# Shaping an antibody against hemerythrin

The target is a hemerythrin from Varunaivibrio sulfuroxidans. The site is mostly helical, covering the N-terminus, the stretch from N26 to E33 and the region from E106 to H132.

Target sequence: MGWKAKYTTGITLLDDEHKELLELVNTLISALESPNEGAATHAHVIDGYRKVHDHIVAHFADEERLMHNIGFPDVTEHITQHEALRQELEQLGKMIKEGRTPENWEPLASMLNVWVLRHIMSHDVKIRTYLHRSPS

Starting antibody Fv: VH: QVQLKQSGAELMKPGASVKISCKATGYTFTNIWIEWVKQRPGHGLEWIGEIDPLTGYANYNEKFKGKATLTADTSSNTAYMQLSSLTSEDSAVYYCAREPDIEETENGDPTLKFWGQGTSVTVSS VL: DIQLTQSPASLSASVGETVTITCRASGNINRVLAWYQQKQGKSPQLLVYNANLLLDGVPSRFSGSGSGTQYSLKINSLQPEDFGNYYCQHSYDDRETFGGGTKLELK

Structure prediction before any mutation:
Amino acid sequence: MGWKAKYTTGITLLDDEHKELLELVNTLISALESPNEGAATHAHVIDGYRKVHDHIVAHFADEERLMHNIGFPDVTEHITQHEALRQELEQLGKMIKEGRTPENWEPLASMLNVWVLRHIMSHDVKIRTYLHRSPS
Amino acid sequence: QVQLKQSGAELMKPGASVKISCKATGYTFTNIWIEWVKQRPGHGLEWIGEIDPLTGYANYNEKFKGKATLTADTSSNTAYMQLSSLTSEDSAVYYCAREPDIEETENGDPTLKFWGQGTSVTVSS
Amino acid sequence: DIQLTQSPASLSASVGETVTITCRASGNINRVLAWYQQKQGKSPQLLVYNANLLLDGVPSRFSGSGSGTQYSLKINSLQPEDFGNYYCQHSYDDRETFGGGTKLELK
């Protein structure tokens, strides 16, 4: 997926990390969709998954620290949602490691797109809403 | 429960302007962008643009810049589209639509699930 | 801007037949593609998103597939309620576009 204005949180650190996440996910999806001949190896796909995973772990830590620093009221709820998303990503990782067939790779690529949007749009947009509220 | 209710049909003269409303109910209006789509017989569906009700920022298809103006009123939970300098090519059905909140669907859905009923605009020749 | 070329523009078929509609993108949209059904006088209705994910309540006789620049919607065993117009759409970036549409008519 390319960048869209609706993904903007208004916080440069998070927006830069979200843009990098999109690039990593797009690269992984392209590797999943490559033809068998001349395509990325299974090891290349696993490496792409590890890059996404490592990025999201660091990114969630940055988000949680930032929410605490700005006094965001629902930090505990957001942390719970991060754990649920990380578990979904780990389930996708298991499916990627189980092997590669056309039937397996097409659903995985779609799930990665859904997963990325779930993170950016459903959870981080609340930070934007909080920042636009009237000062106390 | 999510509903987008649009204003009624409009019969307009060339050169006039028209403002179409889209009233949102069943969700927090400022959480989701409202998108607008044109449908002209023989031309299919055309994406016009989108508006963030929270900030009032609008993003337009280049084809519709200068033709369409998107606004939102958070006090009435209503999005608006104004069409200016009407011609017969503006005769169409216009829809407002939104994506689901990703928390509202098990798999996440980044596409237009909720549509208004449409507003017919007819520009006399 | 990424353009979508949808084919065929129209298609006649009988109840019980299987049909396939195609959507070609002028650039890679990484499977960020949706399919809509529109019956006369009604709003478009989402069927498929992310190329192959069916919206809840959509009959399993509908299936989407594709990657990169080539996508399709397949309807197995057509039912009377399946006749109408079909549109593909990408939302890969802020320059969203629709395909030209396919009219599916009863033969």

Antibody residues carry the prefix VH or VL and are numbered sequentially along each chain; unprefixed residues are the target's. Each design adds swaps to the parent, the best design so far. All structures and outcomes here are computed predictions, unverified by experiment.

## Design 1

Problem: True or false: VH I102V with VL R31Y would cost the antibody some predicted binding.

Solution: False; predicted binding improves, and this becomes the parent. In CDR-L1, arginine's salt bridges to E33 and E106 give way to a tyrosine that hydrogen-bonds to E33 and lies against I29, E106, A109 and S110. The ring's broader coverage may outweigh the lost charge pairs. In CDR-H3, the smaller valine keeps R118 and S122 but releases L117.

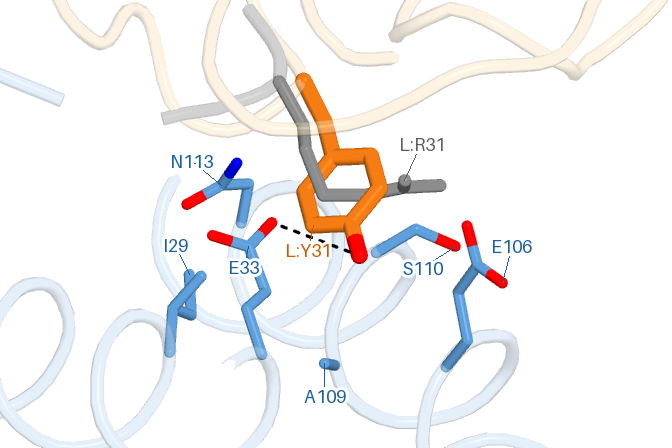
VL R31Y near I29, E33, E106, A109 and S110, with the old side chain gray, the new one orange and target residues blue. Here and below, any dashes link polar atoms that lie close in one sampled model; the description keeps to bonds found in a majority of the models.

## Design 2

Problem: Could VH W33V and VH E35Y give a tighter modelled hold?

Solution: No, a far looser one, with no reliable placement of the antibody. In the parent's CDR-H1, the tryptophan rests against A5 and K6 while the glutamate pairs with K6. Removing both ring and charge probably dismantles that lysine's pocket.

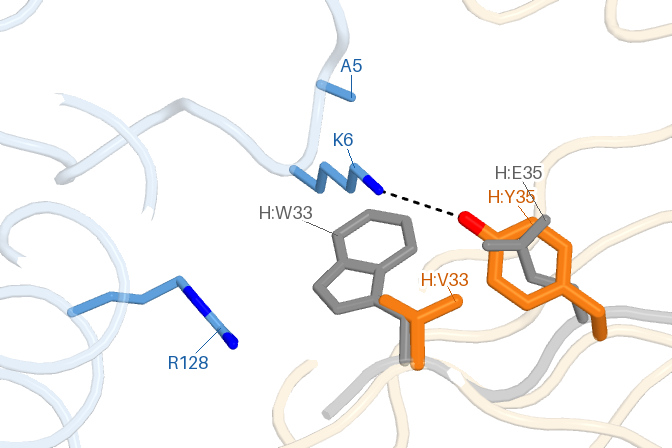
VH W33V and VH E35Y near A5 and K6.

## Design 3

Problem: Do VH E50Y and VL V32Y weaken or strengthen the predicted association?

Solution: They weaken it sharply, and the binding geometry becomes uncertain. The CDR-H2 glutamate is another salt-bridge partner for K6, and the CDR-L1 valine touches M1. Lost charge or crowding by either ring could be responsible.

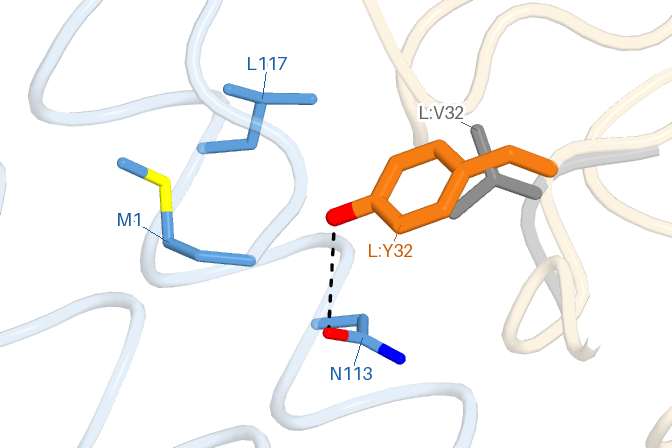
VL V32Y near M1, N113 and L117.

## Design 4

Problem: True or false: VH N31T with VL Y31Q would reduce computed binding.

Solution: True, it falls. The glutamine hydrogen-bonds to the S110 backbone but gives up the tyrosine's packing and its bond to E33, suggesting that this patch prefers a less polar cover. The CDR-H1 swap merely shifts a glancing contact from T129 to V125.

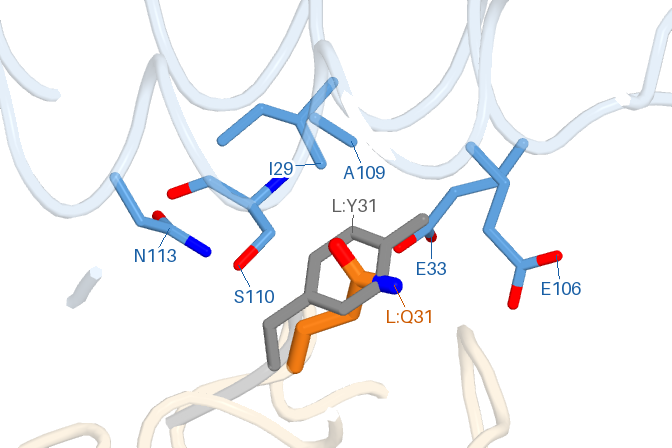
VL Y31Q near I29, E33, A109 and S110.

## Design 5

Problem: Could VH W33Y and VH T55Q tighten the predicted grip?

Solution: No, it loosens greatly. Tyrosine still meets K6 but misses A5, while the CDR-H2 glutamine only grazes H132, where threonine sits snugly. An aromatic ring may not suffice at VH 33 without tryptophan's breadth, though either swap could contribute.

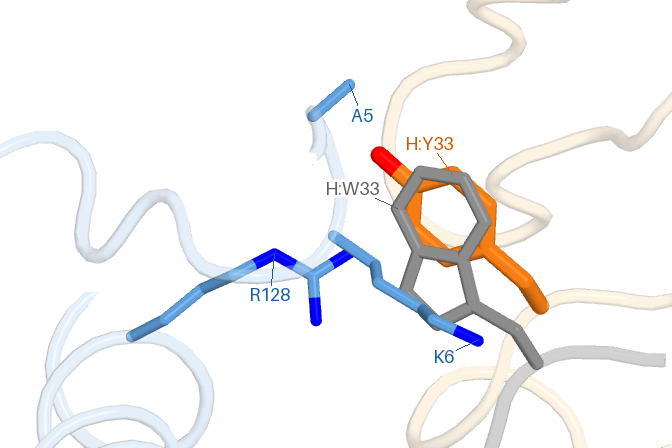
VH W33Y near A5 and K6.

## Design 6

Problem: Do the CDR-H3 swaps VH E99D, VH G108P and VH K113Q weaken or strengthen the modelled association?

Solution: They strengthen it, and all three carry forward. Glycine hardly reaches the target, whereas proline settles against V114, L117 and R118, plausibly stiffening the loop too. Aspartate preserves the K6 salt bridge, and VH 113 makes no lasting contact either way. VH E106 also gains a salt bridge to R118.

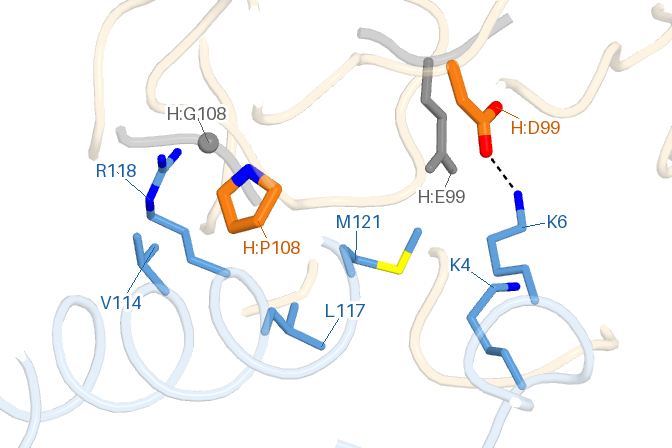
VH G108P and VH E99D near K6, V114, L117 and R118.

## Design 7

Problem: True or false: VH T55R with VH T105I would sacrifice some predicted binding.

Solution: True, some is lost. Arginine abandons threonine's contact with H132 and approaches R128, where like charges probably repel. In CDR-H3, the isoleucine has no steady partner, and the backbone hydrogen bonds from VH 105 and VH 106 to R118 disappear.

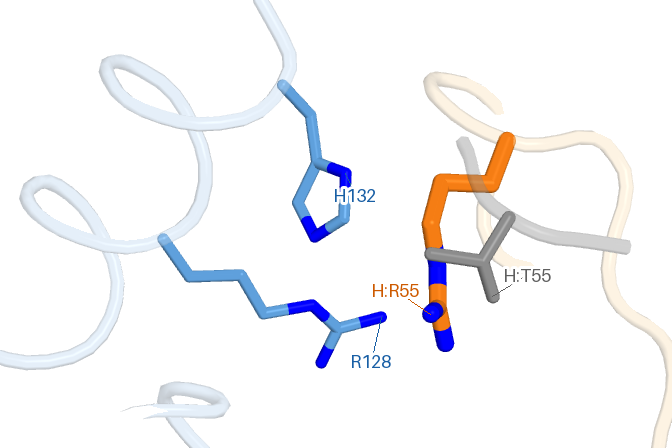
VH T55R near R128 and H132.

## Design 8

Problem: Could VH D52P and VL Y92F give a firmer computed hold?

Solution: No, a much weaker one. Proline removes the CDR-H2 salt bridge to R128, and VH L54 loses that arginine too. In CDR-L3, phenylalanine keeps M1 and the backbone bond to G2, and its packing shifts from G2 to N26, but VL D94 and VL E96 lose salt bridges to K4. The missing charge pairs are a likely cause.

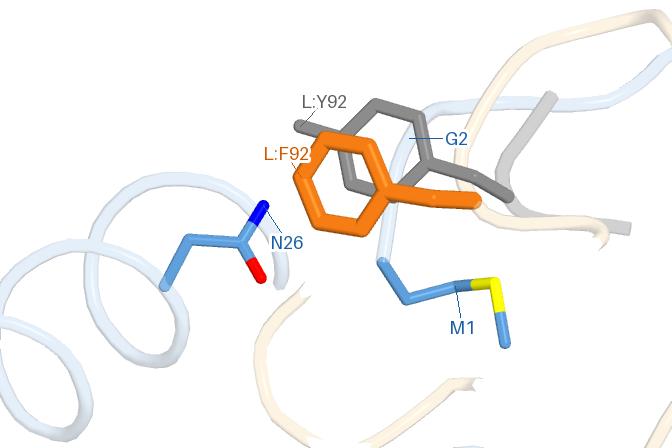
VL Y92F near M1, G2 and N26.

## Design 9

Problem: Do VH D109N and VL N50L weaken or strengthen the expected association?

Solution: They strengthen it, giving a new parent. In CDR-L2, leucine trades asparagine's hydrogen bonds to S110 and contact with V114 for packing against L117, a natural hydrophobic match. VH 109 stays peripheral, but its CDR-H3 neighbours VH P108 and VH P110 gain M121 and L117, respectively. This packing may compensate for the lost salt bridge between VH E103 and K126.

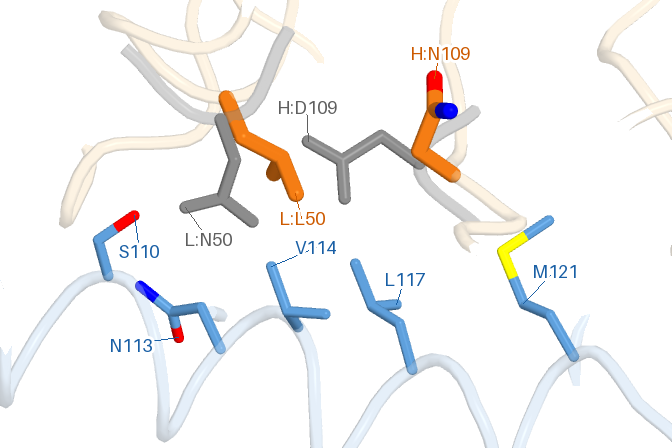
VL N50L and VH D109N near S110, V114, L117 and M121.

## Design 10

Problem: True or false: VH D99F, VL Y31F and VL Y92R together would lower predicted binding.

Solution: True, it drops. At VH 99, a ring lying against K4 and K6 replaces the K6 salt bridge. VL F31 touches I29, W105, E106 and A109 but cannot hydrogen-bond to E33. VL R92 leaves M1 and G2 and only brushes K4. The new packing apparently does not repay these losses.

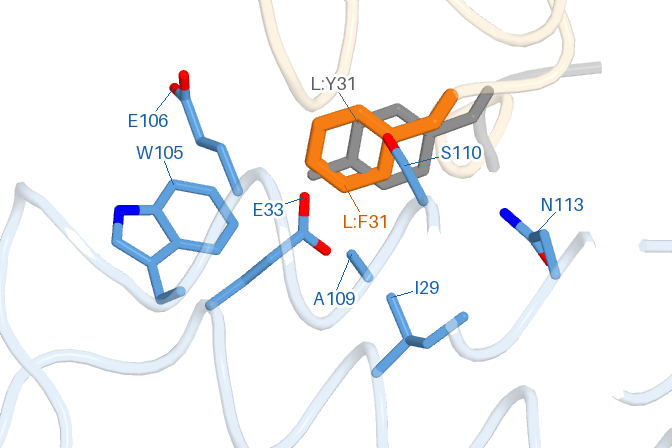
VL Y31F near I29, E33, W105, E106 and A109.

## Design 11

Problem: Could VH W33D and VH D52Y tighten the modelled hold?

Solution: No, it is far looser. An acid near K6 sounds attractive, but aspartate scarcely reaches it and forfeits tryptophan's packing on A5 and K6. Tyrosine touches R128 without replacing the salt bridge. Each position seems to need its original chemistry, although this design cannot separate them.

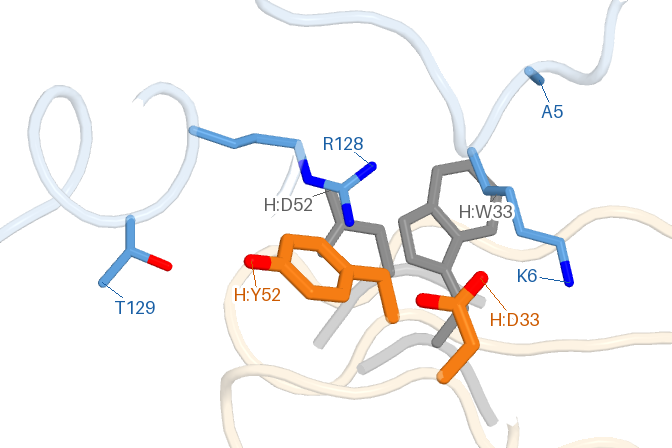
VH W33D and VH D52Y near A5, K6 and R128.

## Design 12

Problem: Do VH N109L and VH P110T weaken or strengthen the computed association?

Solution: They weaken it. Leucine, like asparagine, only skims L117 and M121. Threonine keeps L117 and exchanges K4 for Y7, while VH P108 slips from M121 to V114. Losing proline's rigidity may matter, but the contacts offer no clear explanation.

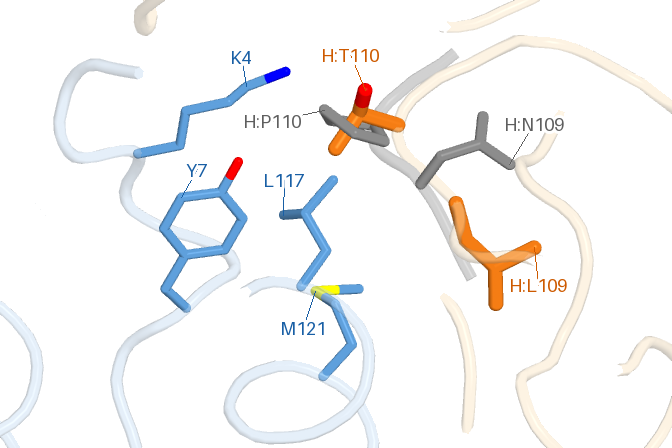
VH P110T and VH N109L near K4, Y7, L117 and M121.

## Design 13

Problem: True or false: VH P108I with VL Y92Q would give up some predicted binding.

Solution: True, binding is expected to decline. Isoleucine adds L117 to proline's contacts with R118 and M121. Glutamine keeps M1 and adds a hydrogen bond to the G2 backbone, though it no longer packs against G2. Elsewhere, VH P110 and VL D93 lose K4, and VL N30 loses N26. The original rings may help position their neighbours.

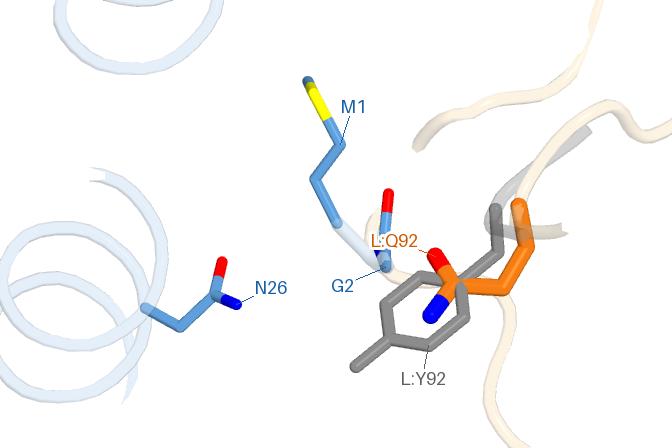
VL Y92Q near M1, G2 and N26.

## Design 14

Problem: Could VH L54V, VL Y31L and VL D94N give a tighter predicted hold?

Solution: No, it stays similar, and the parent stands. The CDR-H2 valine still meets R128 and H132. The CDR-L3 asparagine keeps K4 and the bond to A5's backbone. Leucine retains A109 but loses E33, so that hydrogen bond appears dispensable here, perhaps offset by new CDR-L3 bonds to K4 and K6.

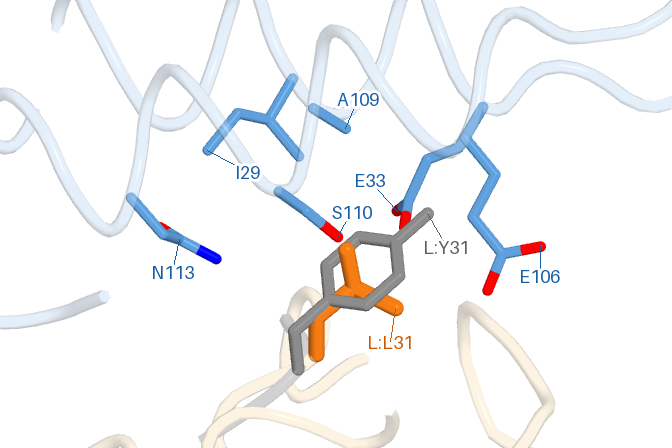
VL Y31L near E33 and A109.

## Design 15

Problem: Do VL Y31F, VL V32I and VL L50D weaken or strengthen the modelled association?

Solution: They weaken it greatly. Aspartate hydrogen-bonds to S110 but leaves L117, which VH P110 also loses. Phenylalanine lies against W105, E106 and A109 without bonding to E33, and isoleucine keeps M1. A charge beside the hydrophobic patch is a plausible culprit, though it is not tested alone.

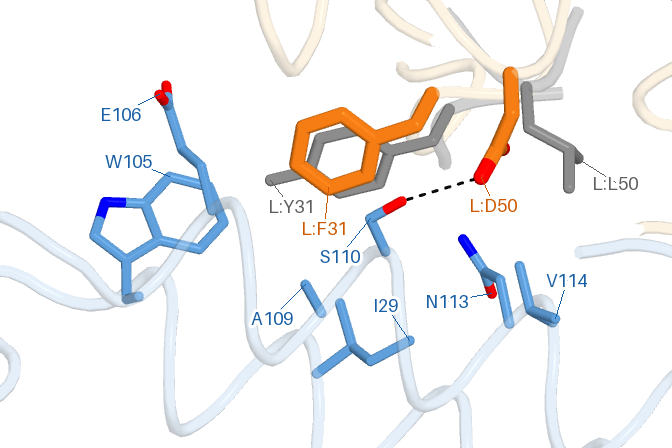
VL Y31F and VL L50D near W105, E106, A109 and S110.

## Design 16

Problem: True or false: VH E106Q, VH N109G and VL D93Y would cost some computed binding.

Solution: True, it decreases. In CDR-H3, glutamine loses the backbone bond to R118, glycine barely reaches L117, and VH P108 leaves M121. The CDR-L3 tyrosine preserves the backbone bond to K4. Removing two acids near basic residues may hurt, as may a floppier loop.

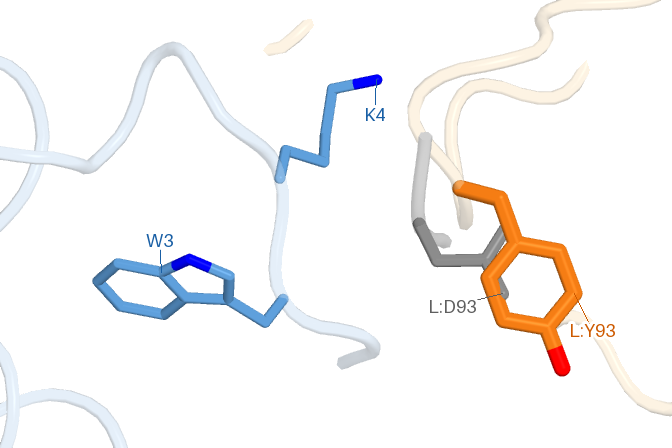
VL D93Y near W3 and K4.

## What the target wants

Design 9 is the best overall, with a confidently modelled interface and much better predicted binding than the start. It carries VH E99D, VH I102V, VH G108P, VH D109N, VH K113Q, VL R31Y and VL N50L.

Final sequence: VH: QVQLKQSGAELMKPGASVKISCKATGYTFTNIWIEWVKQRPGHGLEWIGEIDPLTGYANYNEKFKGKATLTADTSSNTAYMQLSSLTSEDSAVYYCARDPDVEETENPNPTLQFWGQGTSVTVSS VL: DIQLTQSPASLSASVGETVTITCRASGNINYVLAWYQQKQGKSPQLLVYLANLLLDGVPSRFSGSGSGTQYSLKINSLQPEDFGNYYCQHSYDDRETFGGGTKLELK

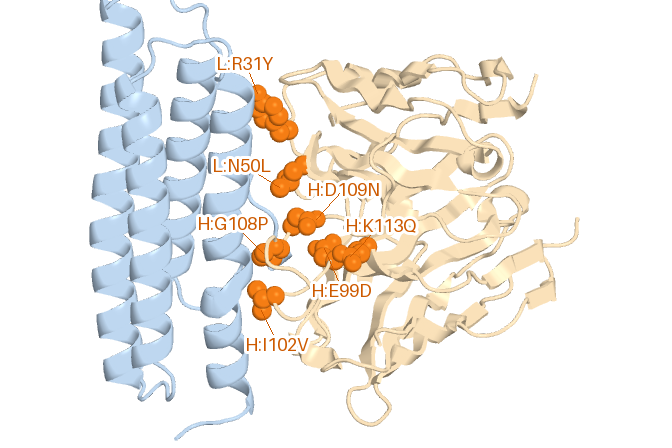
The final complex, with the target pale blue, the antibody pale orange and side chains that differ from the start as orange spheres.

The predictions favor acids facing the target's basic residues: VH E35, VH E50 and VH D99 around K6, VH D52 at R128, and VL E96 at K4. They also favor VH W33 over A5 and K6, VL Y92 against M1 and G2, and the small VH T55 at H132.

Along L117, R118 and M121, they favor nonpolar packing from VH P108, VH P110 and VL L50. VL 31 suits tyrosine near E33 and A109, with leucine tolerated in one combination.

They disfavor removing those acids, replacing VH W33 or VL Y92, bringing positive charge near R128, and putting an acid at VL 50. Because every design combines swaps, each single-position preference remains an inference.